Side-chain edits to a minibinder against a bacterial flavin reductase-like protein

The target was a bacterial protein with a flavin reductase-like domain, and the sequence used may cover just one domain of it. Its site spanned two stretches of helix and loop, one presenting tyrosines and lysines, the other an asparagine, a phenylalanine and a proline.

Target sequence: MAHKTIPIEELKFNPFTLIGNEWMLITAGNINSFNTMTASWGSLGYMWARPIASCVIRPQRFTRKFVEENEFFTLSFFNEEYRSALEICGKYSGKYVNKPEMAKLTPKEDEELKTVFFEQANLVLICKKIYFQDIIPENFLDKSIDNFYPAKDYHRMFIGEIVKVLKKER

Starting binder, 67 residues: GLTSYQDGDFKARIEEMKDKQGRTVYNVEFTFYDPNGILMILYKPVEDEEDLLAVVLEQREAVRRAQ

In silico complex, binder last:
Amino acid sequence: MAHKTIPIEELKFNPFTLIGNEWMLITAGNINSFNTMTASWGSLGYMWARPIASCVIRPQRFTRKFVEENEFFTLSFFNEEYRSALEICGKYSGKYVNKPEMAKLTPKEDEELKTVFFEQANLVLICKKIYFQDIIPENFLDKSIDNFYPAKDYHRMFIGEIVKVLKKER
Amino acid sequence: GLTSYQDGDFKARIEEMKDKQGRTVYNVEFTFYDPNGILMILYKPVEDEEDLLAVVLEQREAVRRAQ
Repeated sequence: MAHKTIPIEELKFNPFTLIGNEWMLITAGNINSFNTMTASWGSLGYMWARPIASCVIRPQRFTRKFVEENEFFTLSFFNEEYRSALEICGKYSGKYVNKPEMAKLTPKEDEELKTVFFEQANLVLICKKIYFQDIIPENFLDKSIDNFYPAKDYHRMFIGEIVKVLKKER
Repeated sequence: GLTSYQDGDFKARIEEMKDKQGRTVYNVEFTFYDPNGILMILYKPVEDEEDLLAVVLEQREAVRRAQ
């Protein structure tokens, strides 16, 4: 089945379950050199007069350099049958293993933007990176949030404008 | 070699695997609870078997200091 570009206004989902329970792959690079990782934290919103998505990446994740070095990143979402593929992409580092191959995911390239997503994804958000900020622990008003950072490996937040939405037909 | 480690609720489980060049590498899964009882799972690759214990103990100390 092919992916079709749809208007963002046609999206219908609950972002809390989509991201927090169903997870996503953060992918950056081009078809010849890309990396991907599983994420369960992020946001969708409307800011700076445009639809935006955010993702957060710890400094040791191999995919972080790909998001930093590229204009675009993609967020790919999957049906439950691909849960084991998402587990693989969250468990291993692309520095050492070919995660798409191990997870049996087929990388695809968007012809217009030259970004990478996966044939098996049912929804893809192609994001133009427009802002980043390191999480600053002194700004935690709820100090218990620091419990997620025992090694002081605070996430870098990337915000992208959602410039294309791909939905798998049927 | 080291395949697992446990100190109270802090656990490390080590998986031996092959990298893209066929070299042996290790993937360490850490599990522990934060002060509010939330289960934390982290993964860390390690290239050399001799570094495994040090990496595990460093993570344990980081978790202990965060308590």

Every structure and outcome here was computed rather than measured, with the binding labels resting on predicted interfaces. A script chose the edits, and each variant was compared with its parent, the best design up to that point.

The first variant carried A62I in the binder's helix, where the alanine rested against the target's A151. The prediction was essentially no change in binding. The isoleucine reached the target's P150 as well as A151, but the added nonpolar contact brought no clear benefit, and the starting design stayed the parent.

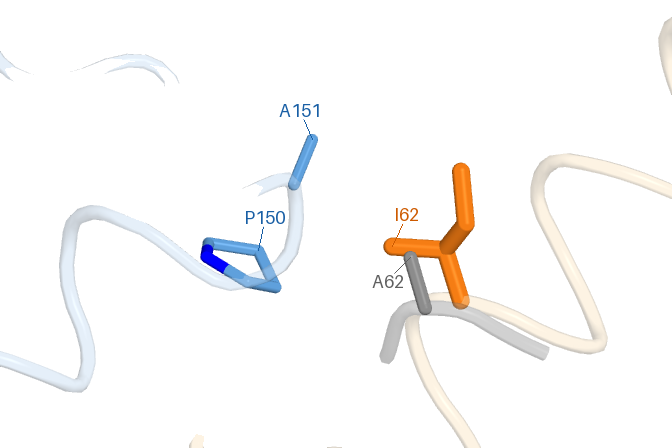
A62I beside target P150 and A151, with the old side chain in gray, the new one in orange and the target's residues in blue. These views use one predicted model apiece and draw its polar contacts as dashes; the description keeps to bonds found in a majority of the models.

N36D/A62I paired that helix edit with one in a binder loop, where N36 only grazed the target's S144 and N147. This variant was classed as sharply reducing predicted affinity, and it could not be placed reliably on the target. Since A62I alone had been neutral, the aspartate was the likelier cause, perhaps because it added a negative charge and removed a hydrogen bond donor.

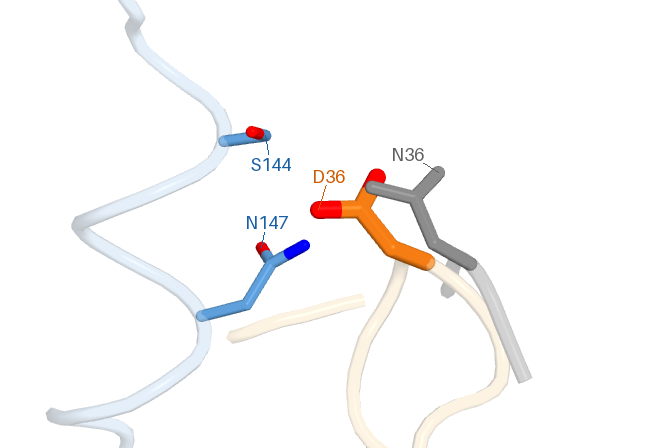
N36D, laid onto the parent's pose, with target S144 and N147.

M17Q changed a methionine on the binder's second strand that lay against the target's Y92 and V97. The variant was predicted to bind far less tightly than the parent. No dependable pose emerged, but a polar amide is plausibly a poor substitute for a greasy, flexible side chain beside an aromatic ring and a valine.

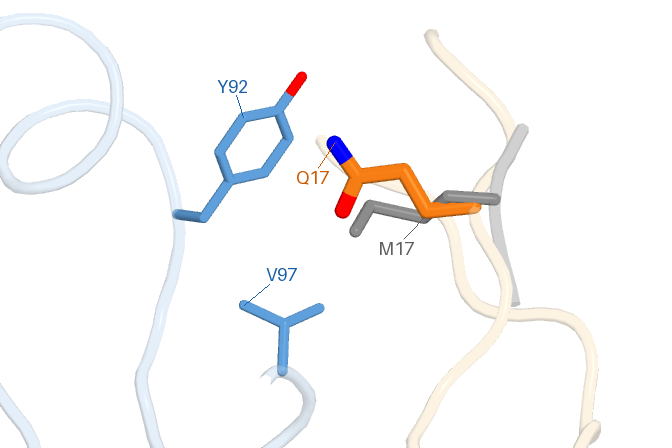
M17Q, laid onto the parent's pose, with target Y92 and V97.

N36Q lengthened the binder asparagine that brushed the target's S144 and N147. It underperformed the parent in the predictions, and its placement was uncertain. Glutamine keeps the amide and adds one carbon, so side-chain length seemed to matter even at this lightly touching position.

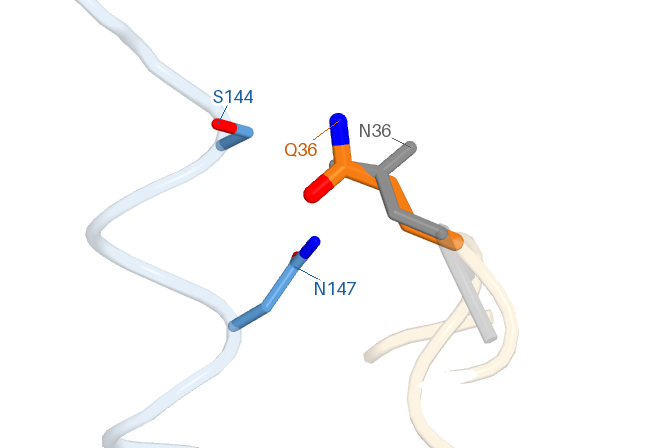
N36Q with target S144 and N147.

P35S/V63I altered a binder loop proline that sat against the target's N147 and a helix valine that met the target's P150. All told, the variant was expected to bind more weakly. It had no trustworthy pose. Losing the proline may have loosened the loop, or the isoleucine may have crowded its neighbors, but neither edit was tested alone.

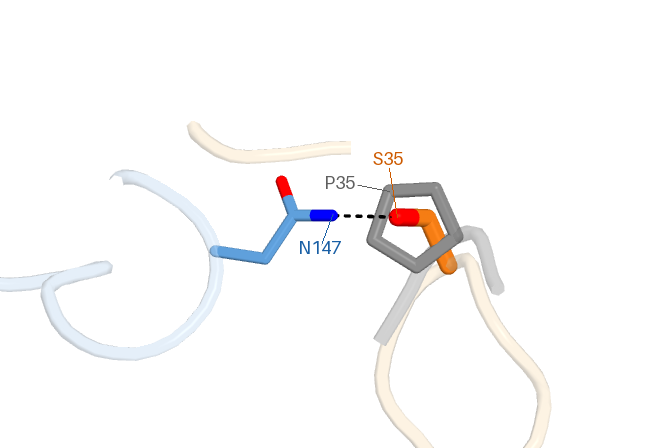
P35S with target N147.

N27V/D34Q made two edits on the binder's third strand. N27 had hydrogen bonded to the backbone of the target's K91 and touched its Y92, while D34 leaned on the target's N147. The computed result was a large loss of binding, with no clear arrangement on the target. A valine side chain cannot make that hydrogen bond, which offered one explanation, though the glutamine could also have contributed.

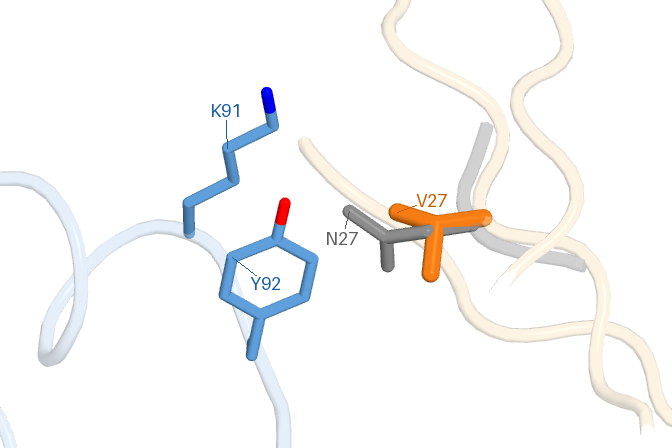
N27V, laid onto the parent's pose, with target K91 and Y92.

Y43Q replaced a tyrosine on the binder's fourth strand that lay against the target's K91. The prediction classed it as strongly affinity-reducing and left its contacts unresolved. An aromatic ring offers a lysine a broad, flat surface, which glutamine probably could not supply.

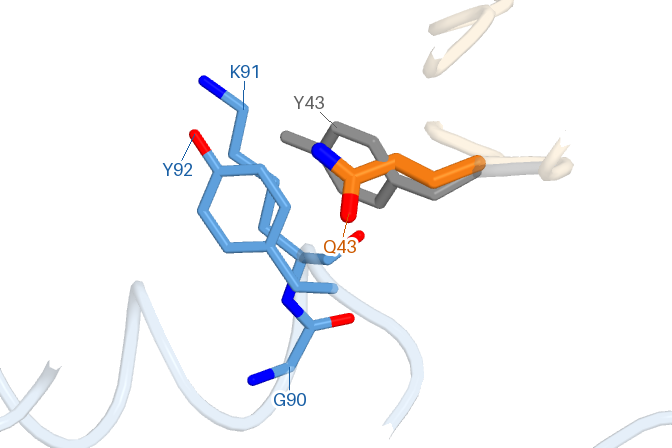
Y43Q, laid onto the parent's pose, with target G90, K91 and Y92.

K20N/A62I combined a loop edit with the helix edit next to the target's A151. The binder's K20 had hydrogen bonded to the backbone of target G94, shared a backbone-to-backbone bond with target Y96, and rested on Y96 and V97. This variant was modelled as binding much less tightly than the parent, and no reliable pose was found. With A62I neutral by itself, suspicion fell on the short, polar asparagine, which may have packed poorly or reshaped the loop.

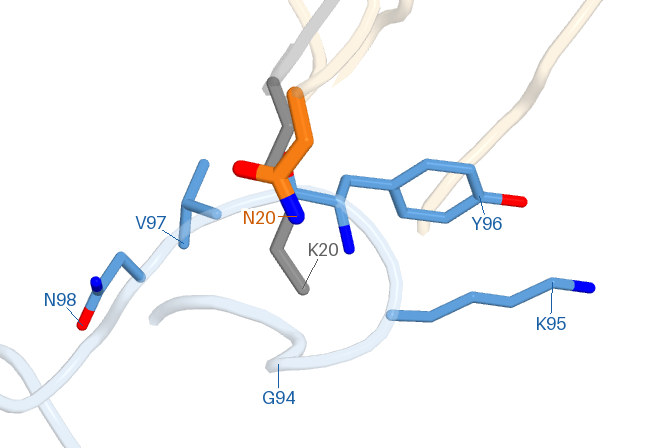
K20N with target G94, K95, Y96, V97 and N98.

D34N, still made on the starting design, turned the aspartate touching the target's N147 into a neutral amide. It outperformed the parent in predicted binding and took its place. N34 kept the contact and added a hydrogen bond to the backbone of N147. Nearby, the binder's N36 settled against N147 and formed hydrogen bonds to it and to the backbone of target S144. Asparagine can donate a hydrogen bond where a charged aspartate cannot, and that probably helped seat the adjoining loop.

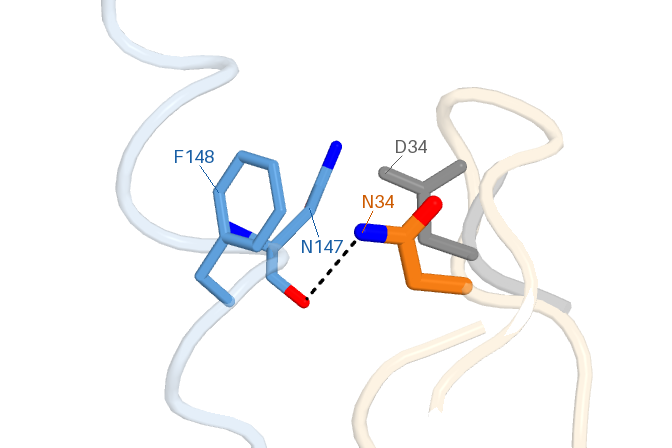
D34N with target N147 and F148.

A62I was then made on this new parent, in which the alanine only skimmed the target's P150. On balance, the variant was predicted to bind more strongly, and the edit was carried forward with D34N. The isoleucine covered both P150 and A151 of the target. The same edit had been neutral earlier, so its value apparently depended on context: here it may have filled a gap that the alanine left open.

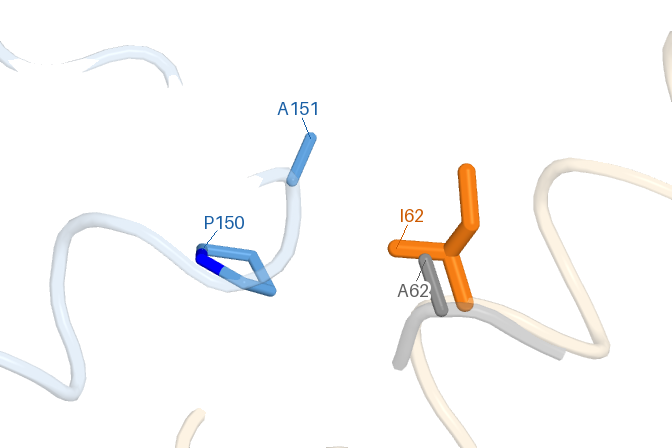
A62I with target P150 and A151.

I62V trimmed one carbon from the side chain now lying on the target's P150 and A151. The expected result was no real change in binding, and the parent kept its isoleucine. Valine touched the same two residues, suggesting that either branched side chain was large enough.

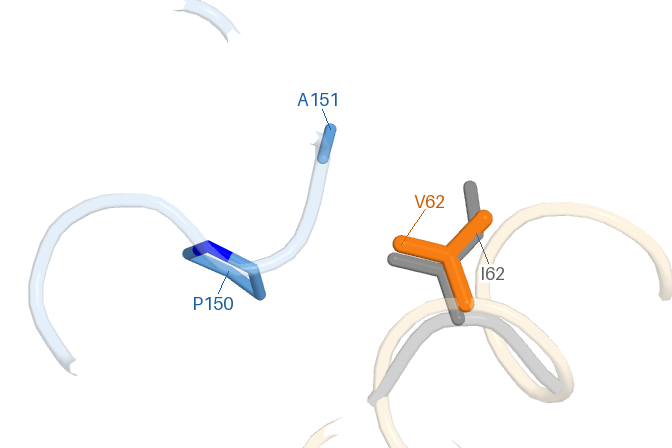
I62V with target P150 and A151.

E47L replaced a binder loop glutamate that both hydrogen bonded to the target's Y96 and pressed against it. The edit was classed as severely lowering predicted affinity, and the variant had no convincing pose. Leucine offers nonpolar surface but no side-chain hydrogen bond, so this side of the tyrosine likely needed a polar partner.

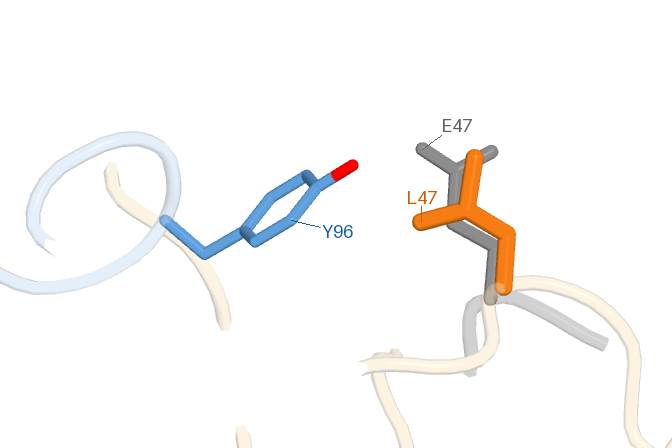
E47L with target Y96.

N34S shortened the binder residue that touched the target's N147 and bonded to its backbone. The variant was predicted to bind far less tightly than the parent. Serine still touched N147, but the hydrogen bond was gone, as was the one from binder N36 to the backbone of target S144. Its hydroxyl probably fell short, which suggested that position 34 needed suitable reach as well as a donor.

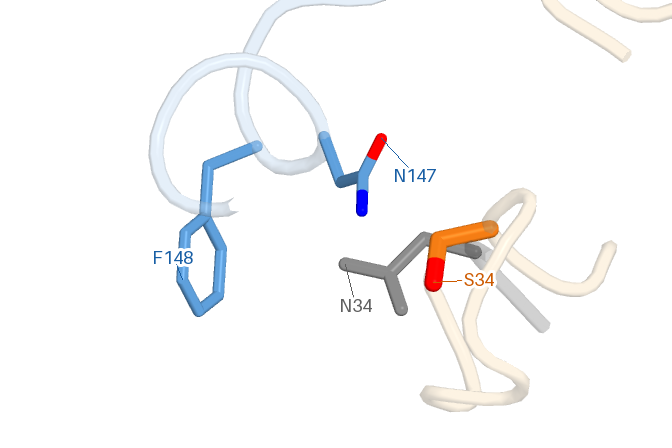
N34S with target N147 and F148.

V25I/L42E changed two binder strand residues: V25 lay against the target's Y96, while L42 had no lasting contact with the target. The pair outperformed the parent in the predictions, and both edits were carried forward. I25 stayed on Y96, and E42 just reached the target's P150. A fuller fit against the tyrosine or a more polar surface at position 42 might have helped, but the contacts changed little and neither edit was isolated.

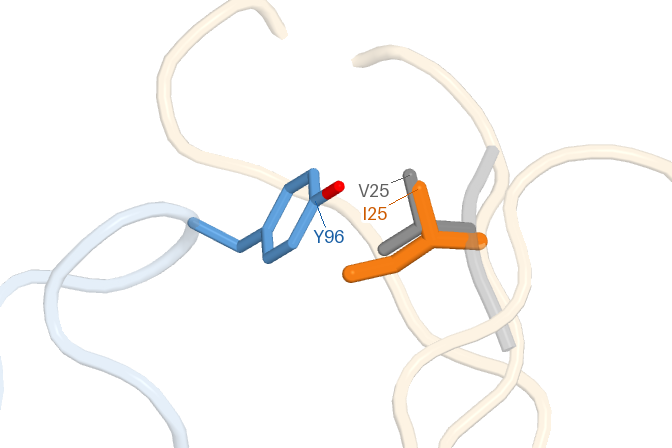
V25I with target Y96.

I25D/E42V edited the same two positions, the isoleucine on the target's Y96 and the glutamate at the edge of its P150. Taken together, the edits were expected to weaken binding greatly, and neither was kept. D25 hardly met Y96, and V42 made no consistent target contact. Putting a short, charged side chain beside the ring was the likely problem, although losing the glutamate may also have mattered.

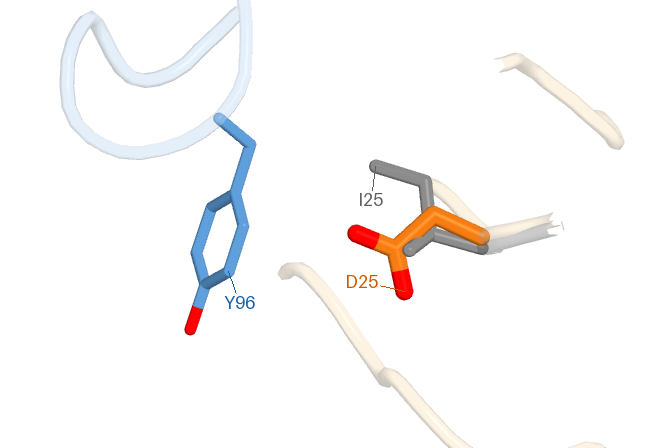
I25D with target Y96.

K20V replaced the binder lysine that bonded to the backbones of the target's G94 and Y96 and lay on its Y96 and V97. Predicted binding came out about the same, so the parent stayed. Valine lost the bond to G94 but kept the backbone pairing with Y96 and both packing contacts. Set beside the K20N variant, this suggested that nonpolar contact and loop shape counted for more than the lysine's charge.

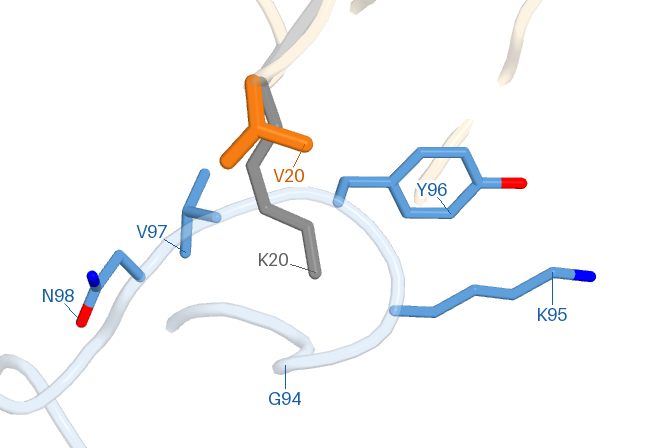
K20V with target G94, K95, Y96, V97 and N98.

The best design overall was V25I/D34N/L42E/A62I. It ranked far above the start in predicted binding, and its interface was modelled with confidence.

Final binder: GLTSYQDGDFKARIEEMKDKQGRTIYNVEFTFYNPNGILMIEYKPVEDEEDLLAVVLEQREIVRRAQ

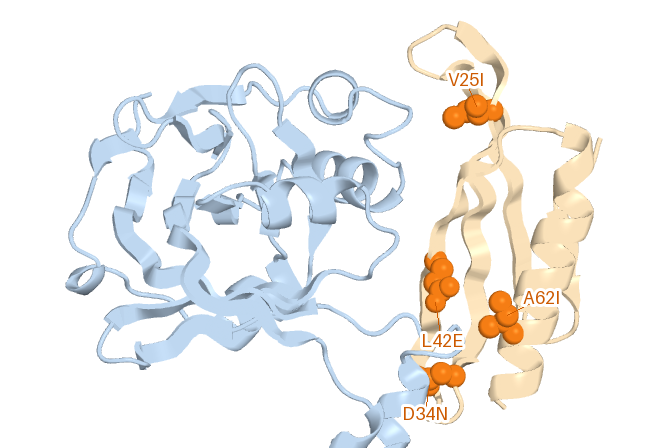
The whole final complex, with the target in pale blue, the binder in pale orange and the side chains that differ from the start as orange spheres.

Along the target's stretch from K91 to V97, the predictions favored nonpolar packing supported by hydrogen bonds. That meant binder M17 on target Y92, the ring of binder Y43 on target K91, and a branched nonpolar residue at binder position 25 on target Y96, with binder E47 as that tyrosine's polar partner. Position 20 accepted lysine or valine, and the best design retained the bond from binder N27 to the target's K91 backbone.

Along the target's stretch from S144 to A151, the predictions favored asparagines at binder positions 34 and 36 to bond with the target backbone and, once N34 was present, isoleucine or valine at 62 to cover target P150 and A151. They argued against glutamine at binder positions 17, 36 or 43, leucine at 47, and serine or aspartate at 34. Aspartate at 25 or 36 and asparagine at 20 also looked worth avoiding, though each was seen only alongside another edit.